# Exploring a nanobody's interface with an Anaerotruncus protein

The starting design was a nanobody (VHH) set against a helical surface of a C_GCAxxG_C_C family protein from Anaerotruncus. All structures and binding effects described here were computed, and none was measured.

Target sequence, possibly one domain of the protein: MGTYGERAERLFLSGYNCAQSVVAAYAEQLGMTVEQAARLASGFGGGIGRLRETCGAVSGMVLIASALRGYESPTDQEEKKRTYAMVQQLVETFRIKNGAILCRELLGEEGKDSNPNAPSARTDAYYGRRPCQHLVACAADLLESVLSL

Starting nanobody: QVQLVESGGGSVQAGGSLRLSCAASGSISGFNAMAWFRQAPGKGREGVAVILGVPFVTDAVKGRFTISQDNAKNTLYLQMNSLKPEDTAMYYCAAVQEFSGYFSFDNPSGYDYWGQGTQVTVSS

Structure prediction before any mutation:
Amino acid sequence: MGTYGERAERLFLSGYNCAQSVVAAYAEQLGMTVEQAARLASGFGGGIGRLRETCGAVSGMVLIASALRGYESPTDQEEKKRTYAMVQQLVETFRIKNGAILCRELLGEEGKDSNPNAPSARTDAYYGRRPCQHLVACAADLLESVLSL
Amino acid sequence: QVQLVESGGGSVQAGGSLRLSCAASGSISGFNAMAWFRQAPGKGREGVAVILGVPFVTDAVKGRFTISQDNAKNTLYLQMNSLKPEDTAMYYCAAVQEFSGYFSFDNPSGYDYWGQGTQVTVSS
Repeated sequence: MGTYGERAERLFLSGYNCAQSVVAAYAEQLGMTVEQAARLASGFGGGIGRLRETCGAVSGMVLIASALRGYESPTDQEEKKRTYAMVQQLVETFRIKNGAILCRELLGEEGKDSNPNAPSARTDAYYGRRPCQHLVACAADLLESVLSL
Repeated sequence: QVQLVESGGGSVQAGGSLRLSCAASGSISGFNAMAWFRQAPGKGREGVAVILGVPFVTDAVKGRFTISQDNAKNTLYLQMNSLKPEDTAMYYCAAVQEFSGYFSFDNPSGYDYWGQGTQVTVSS
């Protein structure tokens, strides 16, 4: 586990959601404070607002990749192709390492029981039965490796 | 118009090692993905290893196989250690130069270029 993975893990254990943990681990690279990065990422937790769609760790990687290596011109087709190839490489690599990219698939049985309108309590049983701690560490380190940061 | 040619296959005893090579006719440094697939008799092609910016191998071969790429030689490698009879298959090199849609590493339909394959036979 590398430096960014360790940062993301610590942030998650301190109470940040999956997306916040990954994005805030890169706050300095983004030119942001941890508070600013966490705010930007906040809605992507719980698989987009607890709907158990795209994993917050995956969304966090895509936010960082876009900020560091994305494109802004609406007419630059070559940069669009390059950016989307980068995103597909990141997301597919996450999928082959972890088995899925959707929160509901990654969380398994506990994810199926979660109420989307109420946060899960952060307890030792929560952390021991959910892969989120490992997923944020994996995502943060994978991003560094794929982007050659 | 990239051509891929595999080599290094053969017969070995269980526990043995082989190194497969895939020589490309042009530059591979810009390819979006390069992978090794295998096909046992009567079965479909199965993805075993891929480079998607970084190398990965499937759980079936984790700890035993290593994928690597030498961009200066335009060659993809598969180092296969601790071979088992279940690794017996035709091994194929495959590549995608540029993604044109949804890509899944283990879906053979997503790859544009294929080698002719090299046979690996592991006897017990």

Residues are numbered sequentially along each chain, without an antibody numbering scheme.

The nanobody's CDR3 loop supplied much of the interface. Its Glu98 formed a salt bridge with target Lys81, and its Phe99 lay against target Ala85, Gln88 and Gln89. Further along the loop, the Gly101 backbone hydrogen-bonded to target Gln88, Ser104 and Asp106 engaged target Arg95, and Phe105 rested on target Glu92 and Ile96.

In CDR2, Leu52 met target Glu92, Val54 met target Ser145 and Val146, and Phe56 covered target Ile96 and Lys97. CDR1 added a backbone hydrogen bond between its Asn32 and target Gln89.

A script chose the substitutions. Each variant was built on and compared with the best design so far, called the parent.

## p.Glu98Trp

The CDR3 substitution p.Glu98Trp was predicted to impair binding. Glutamate had paired its negative charge with target Lys81, which the bulky, neutral tryptophan could not do. The variant could not be placed confidently on the target, so the lost salt bridge is only a likely explanation. The parent was kept.

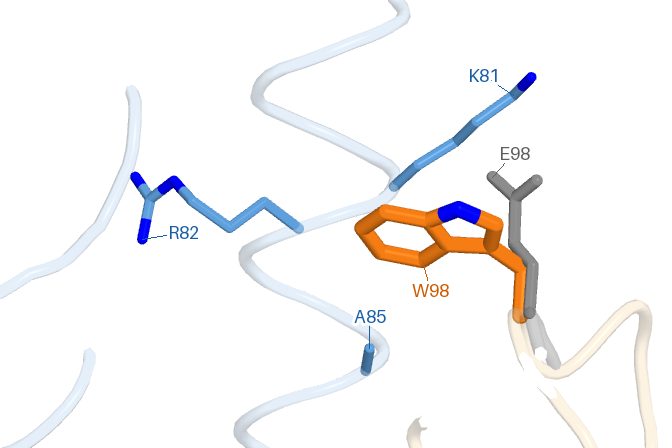
The p.Glu98Trp variant is laid onto the parent's pose, with the old side chain in gray, the new one in orange, and target Lys81, Arg82 and Ala85 in blue. Only one of the repeated predictions is pictured each time, with dashes for its possible hydrogen bonds; the description keeps to bonds found in a majority of the models.

## p.Asp106Asn

With p.Asp106Asn, also in CDR3, predicted affinity fell. Aspartate had formed a salt bridge with target Arg95 while sitting near the like charge of target Glu92. Asparagine has a similar shape but no charge, so it would remove both attraction and repulsion. No reliable binding geometry emerged, suggesting that the attraction mattered more, and Asp106 stayed.

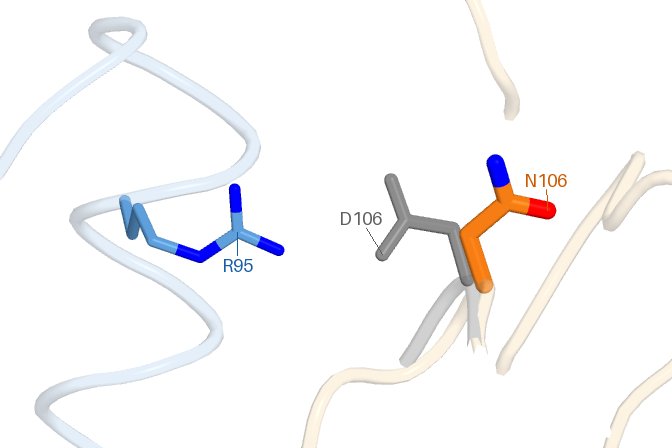
The p.Asp106Asn substitution is shown beside target Arg95.

## p.Gly101Arg

Introducing p.Gly101Arg into CDR3 brought a large predicted loss. Glycine had made a backbone hydrogen bond to target Gln88, whereas the variant's contacts were uncertain. Glycine permits close approaches and unusual backbone angles, so a long, charged side chain may have crowded the site or reshaped the loop. The substitution was dropped.

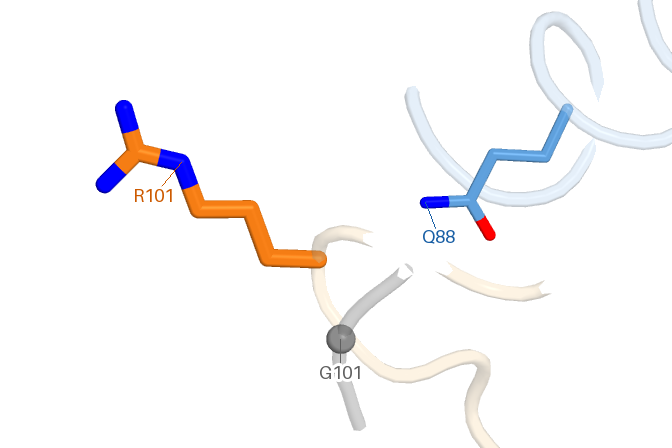
The p.Gly101Arg substitution is shown with target Gln88.

## p.Phe56Tyr and p.Ser104His

Together, p.Phe56Tyr in CDR2 and p.Ser104His in CDR3 were predicted to improve binding. Serine had hydrogen-bonded to target Arg95. Histidine kept that link, added a hydrogen bond to target Glu92 and lay against the arginine. Its flat ring can both donate and accept hydrogen bonds, which suits neighboring acidic and basic residues.

Tyr56 stayed against target Ile96 but lost phenylalanine's contact with target Lys97. Neither substitution was tested alone, so the gain belongs to the pair. This variant became the parent.

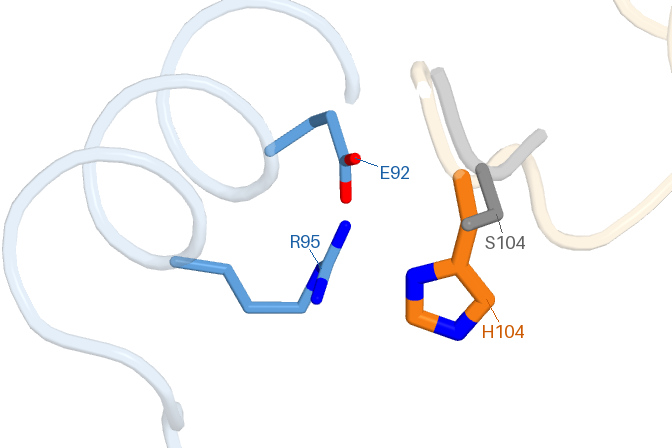
The p.Ser104His substitution appears with target Glu92 and Arg95.

## p.Val50Ala

The CDR2 substitution p.Val50Ala was predicted to be deleterious. Valine had only grazed target Ile96, and the variant had no dependable placement, so direct contacts explain little. The larger side chain may have helped support the neighboring loops. Val50 was retained.

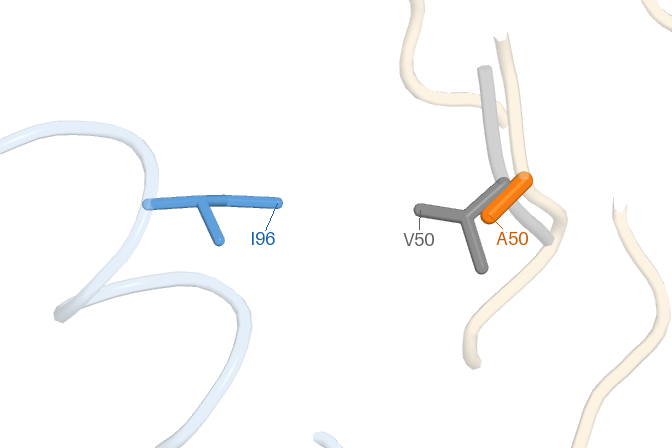
The p.Val50Ala substitution is drawn with target Ile96.

## p.Glu98Gln and p.Phe105Val

Combining p.Glu98Gln and p.Phe105Val in CDR3 made predicted affinity fall sharply. Glu98 had leaned on target Lys81 and formed a salt bridge with it, while Phe105 had covered target Ile96 and made a backbone hydrogen bond to target Glu92. Glutamine removed the charge, and valine shortened the hydrophobic reach. Either could explain the poorly defined complex, and neither was kept.

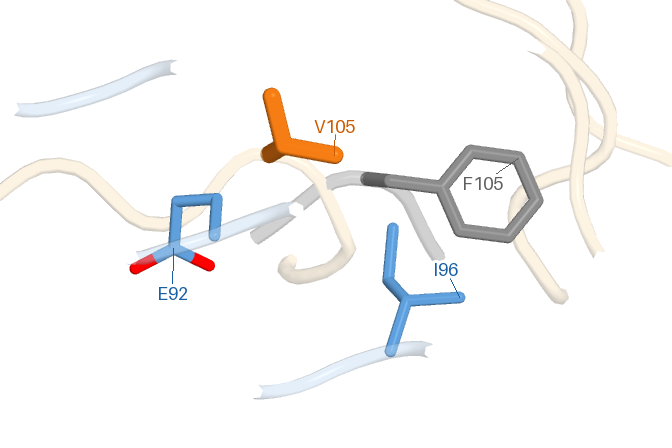
A close-up shows p.Phe105Val with target Glu92 and Ile96.

## p.Glu98Ile and p.Phe103Tyr

The CDR3 pair p.Glu98Ile and p.Phe103Tyr was predicted to impair binding severely. Isoleucine could not replace the salt bridge to target Lys81, and tyrosine added a hydroxyl to a ring that had only brushed target Gln88 and Glu92. The new contacts were unresolved and the two effects could not be separated. The parent stood.

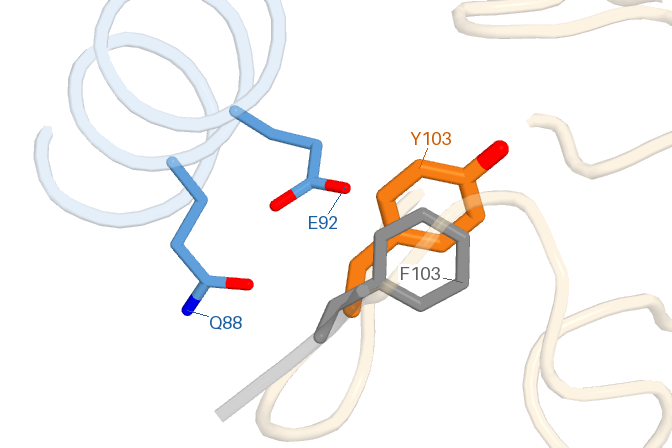
The p.Phe103Tyr substitution is shown near target Gln88 and Glu92.

## p.Tyr102Leu

In CDR3, p.Tyr102Leu was predicted to be roughly neutral. Tyrosine had made only glancing contact with target Gln88, and leucine did the same. Neither the aromatic ring nor its hydroxyl therefore seemed essential here. With no clear gain, Tyr102 remained.

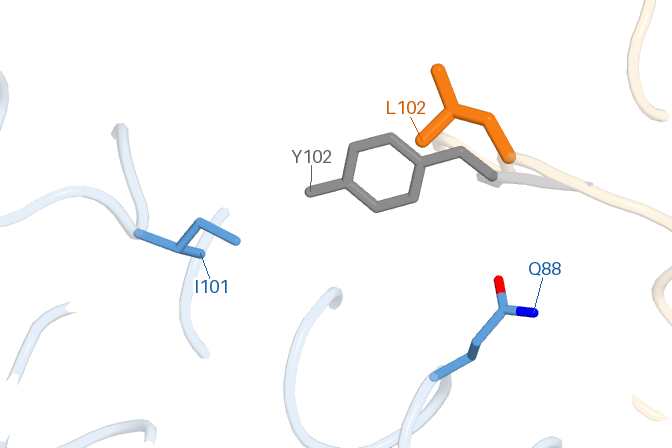
A close-up shows p.Tyr102Leu with target Gln88 and Ile101.

## p.Asn32Glu and p.Phe103Pro

Pairing p.Asn32Glu in CDR1 with p.Phe103Pro in CDR3 produced a large predicted loss. Asn32 had made a backbone hydrogen bond to target Gln89, and Phe103 had skimmed target Gln88 and Glu92. Glutamate introduced a charge, while proline restricted the backbone and removed its amide hydrogen. Either might have disturbed its loop, but the complex was too uncertain to tell. Both were discarded.

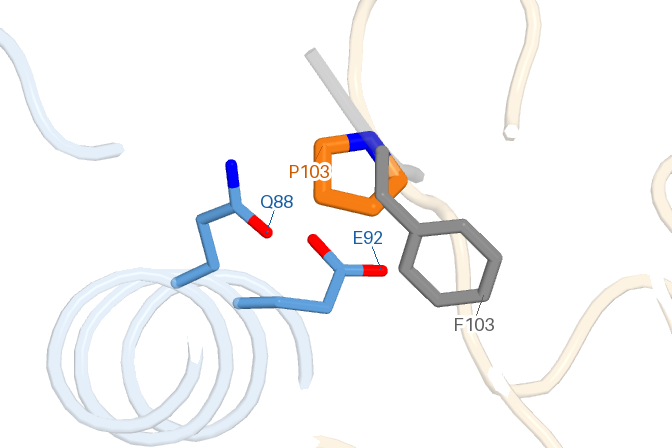
The p.Phe103Pro substitution appears with target Gln88 and Glu92.

## p.Leu52Ile and p.Tyr102Phe

With p.Leu52Ile in CDR2 and p.Tyr102Phe in CDR3, predicted affinity fell. Ile52 preserved leucine's packing against target Gln89 and Glu92 and gained a backbone hydrogen bond to target Thr93. Phe102 lost tyrosine's faint contact with target Gln88 and found no steady replacement. These contacts do not readily explain the decline, a reminder that an added hydrogen bond does not guarantee a better design. The parent was unchanged.

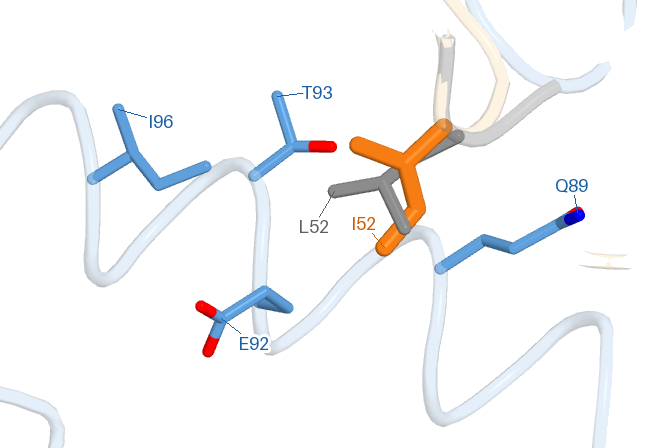
The p.Leu52Ile substitution is drawn among target Gln89, Glu92, Thr93 and Ile96.

## p.Phe99Met and p.Asp106Asn

The CDR3 substitutions p.Phe99Met and p.Asp106Asn were together predicted to be strongly deleterious. A flexible chain replaced the ring that had rested on target Ala85, Gln88 and Gln89, and the charge that paired with target Arg95 was removed. No convincing arrangement was found. Because p.Asp106Asn alone had cost less, methionine may have added to the damage, although that earlier variant had a different parent. Neither substitution was adopted.

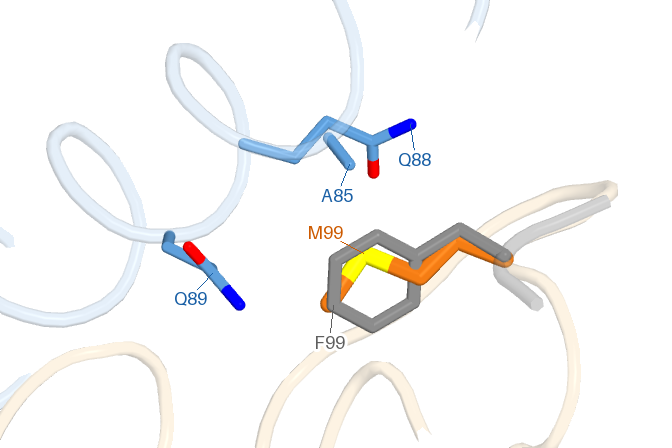
The variant carrying p.Phe99Met is laid onto the parent's pose beside target Ala85, Gln88 and Gln89.

## p.Phe103Asn

On its own, p.Phe103Asn in CDR3 caused a steep fall in predicted affinity. The parent's light contacts with target Gln88 and Glu92 hardly account for this, and the variant's position on the target was unclear. One possibility is that the phenyl ring braced CDR3 in a way that a small polar amide could not. Phe103 stayed.

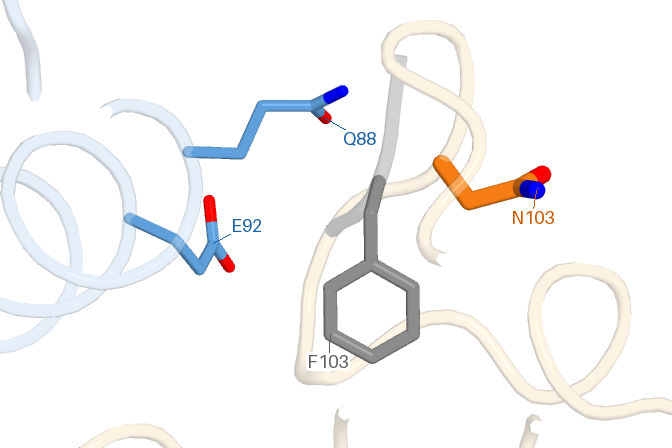
The p.Phe103Asn variant is overlaid on the parent's pose with target Gln88 and Glu92.

## p.Phe103Lys

At the same position, p.Phe103Lys was predicted to impair binding greatly. Phenylalanine had sat at the edge of target Gln88 and Glu92, where lysine could in principle pair with the glutamate. No trustworthy complex supported such a pairing, suggesting that a flexible, charged chain was a poor substitute for the ring. The variant was set aside.

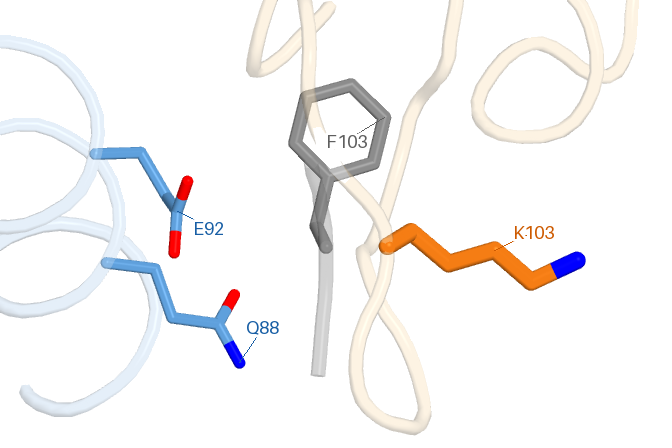
A close-up shows p.Phe103Lys with target Gln88 and Glu92.

## p.Tyr102Ile and p.His104Asp

Making p.Tyr102Ile and p.His104Asp together in CDR3 gave a large predicted loss. Tyr102 had scarcely reached target Gln88, whereas His104 had hydrogen-bonded to target Glu92 and Arg95 and rested against the latter. Aspartate might attract the arginine, but it lacks a ring and could repel the glutamate. The earlier tolerance of leucine at 102 points toward position 104, though isoleucine branches differently and the new contacts were undetermined. Neither change was kept.

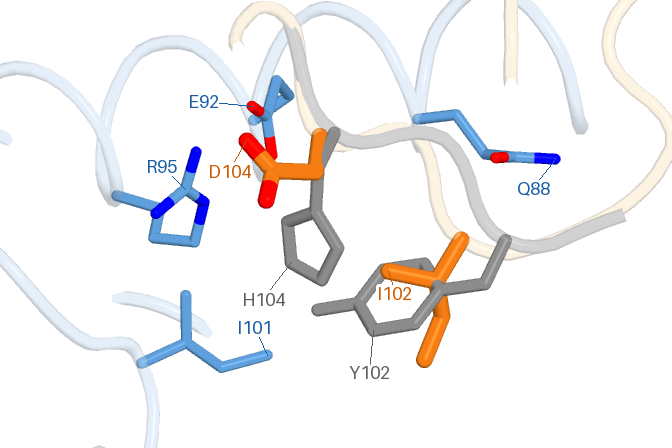
The variant with p.Tyr102Ile and p.His104Asp is laid onto the parent's pose near target Gln88, Glu92, Arg95 and Ile101.

## p.Phe103Arg

The CDR3 substitution p.Phe103Arg was predicted to be highly deleterious. Phenylalanine's slight contacts with target Gln88 and Glu92 gave way to an ill-defined interface. Arginine is large and has a flat end group, yet it fared like asparagine and lysine, suggesting that this position needed hydrophobic or aromatic character beyond mere bulk. The parent was retained.

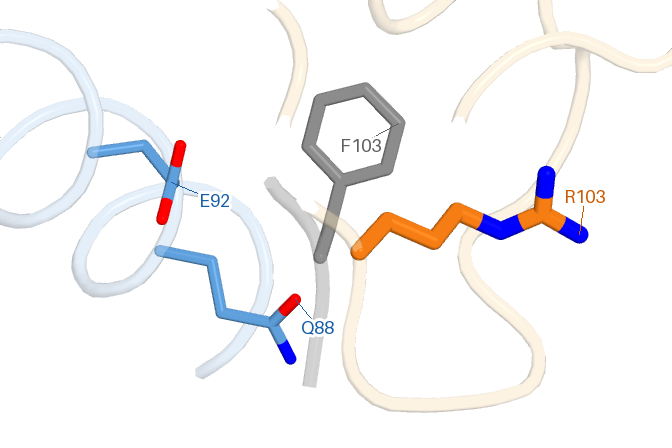
The p.Phe103Arg substitution is shown beside target Gln88 and Glu92.

## p.His104Leu

With p.His104Leu alone in CDR3, predicted affinity fell steeply. Leucine offered comparable bulk, but its side chain could not reproduce histidine's hydrogen bonds to target Glu92 and Arg95. The variant did not settle into a credible orientation, consistent with this charged patch preferring a polar partner. His104 remained.

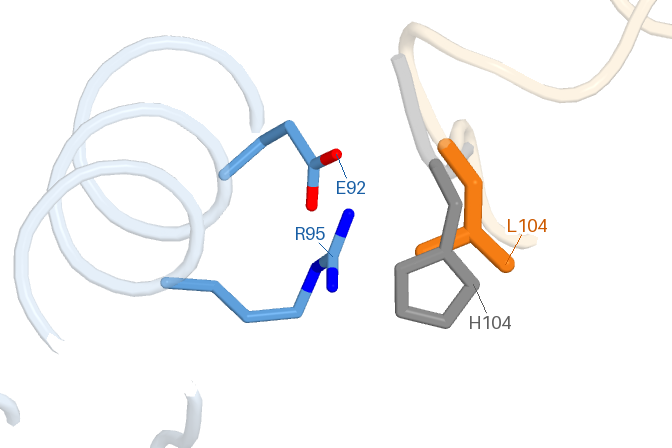
A close-up shows p.His104Leu with target Glu92 and Arg95.

## p.Tyr56Val

In CDR2, p.Tyr56Val brought a large predicted gain. Tyrosine had rested only on target Ile96, whereas valine nestled against target Thr93, Ile96 and Lys97. Those residues lie on neighboring turns of a helix, and a compact, branched side chain may have fitted among them better than a long aromatic one. The substitution was carried forward.

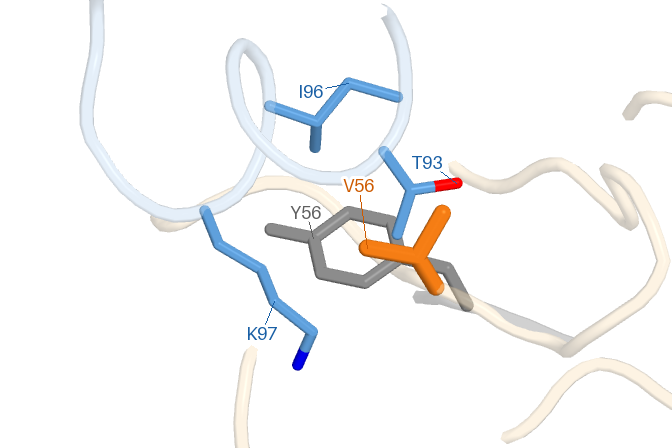
The p.Tyr56Val substitution is drawn with target Thr93, Ile96 and Lys97.

## The resulting design: p.Phe56Val and p.Ser104His

The best design differed from the start by p.Phe56Val, reached by way of tyrosine, and p.Ser104His. It was predicted to bind far better than the starting nanobody, with moderate confidence in the modelled interface. In this complex, the nanobody's unchanged Phe103 also lay against target Glu92 and made a backbone hydrogen bond to target Gln88.

Final nanobody: QVQLVESGGGSVQAGGSLRLSCAASGSISGFNAMAWFRQAPGKGREGVAVILGVPVVTDAVKGRFTISQDNAKNTLYLQMNSLKPEDTAMYYCAAVQEFSGYFHFDNPSGYDYWGQGTQVTVSS

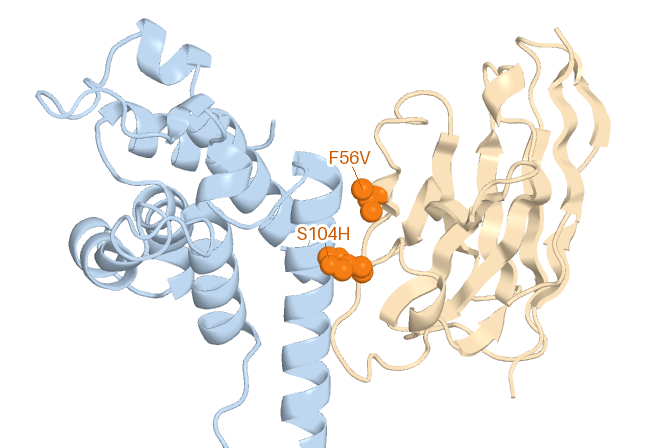
The whole final complex is shown with the target in pale blue, the nanobody in pale orange, and the side chains changed by p.Phe56Val and p.Ser104His as orange spheres.

## What this target wants from a binder

The predictions favor a binder that follows the target's helical surface from Lys81 to Lys97. In CDR3, they favor acidic residues at 98 and 106 to pair with target Lys81 and Arg95, glycine at 101 beside target Gln88, and a hydrogen-bonding side chain such as histidine at 104 to span target Glu92 and Arg95. They also favor keeping Phe103, possibly for loop support. Phe99 and Phe105 supply packing, although each was changed only alongside another residue.

In CDR2, the predictions favor compact hydrophobic side chains, especially valine at 56 against target Thr93, Ile96 and Lys97. The binder's Leu52 and Val54 extend the contact surface, and valine is preferred to alanine at 50. Binder position 102 appears more permissive, at least toward leucine.

The predictions argue against removing the binder's charges at 98 or 106, putting a bulky residue at 101, placing a small polar or basic residue at 103, or using a nonpolar one at 104. They also suggest caution with residues that hardly meet the target, since some of those may hold the binding loops in shape.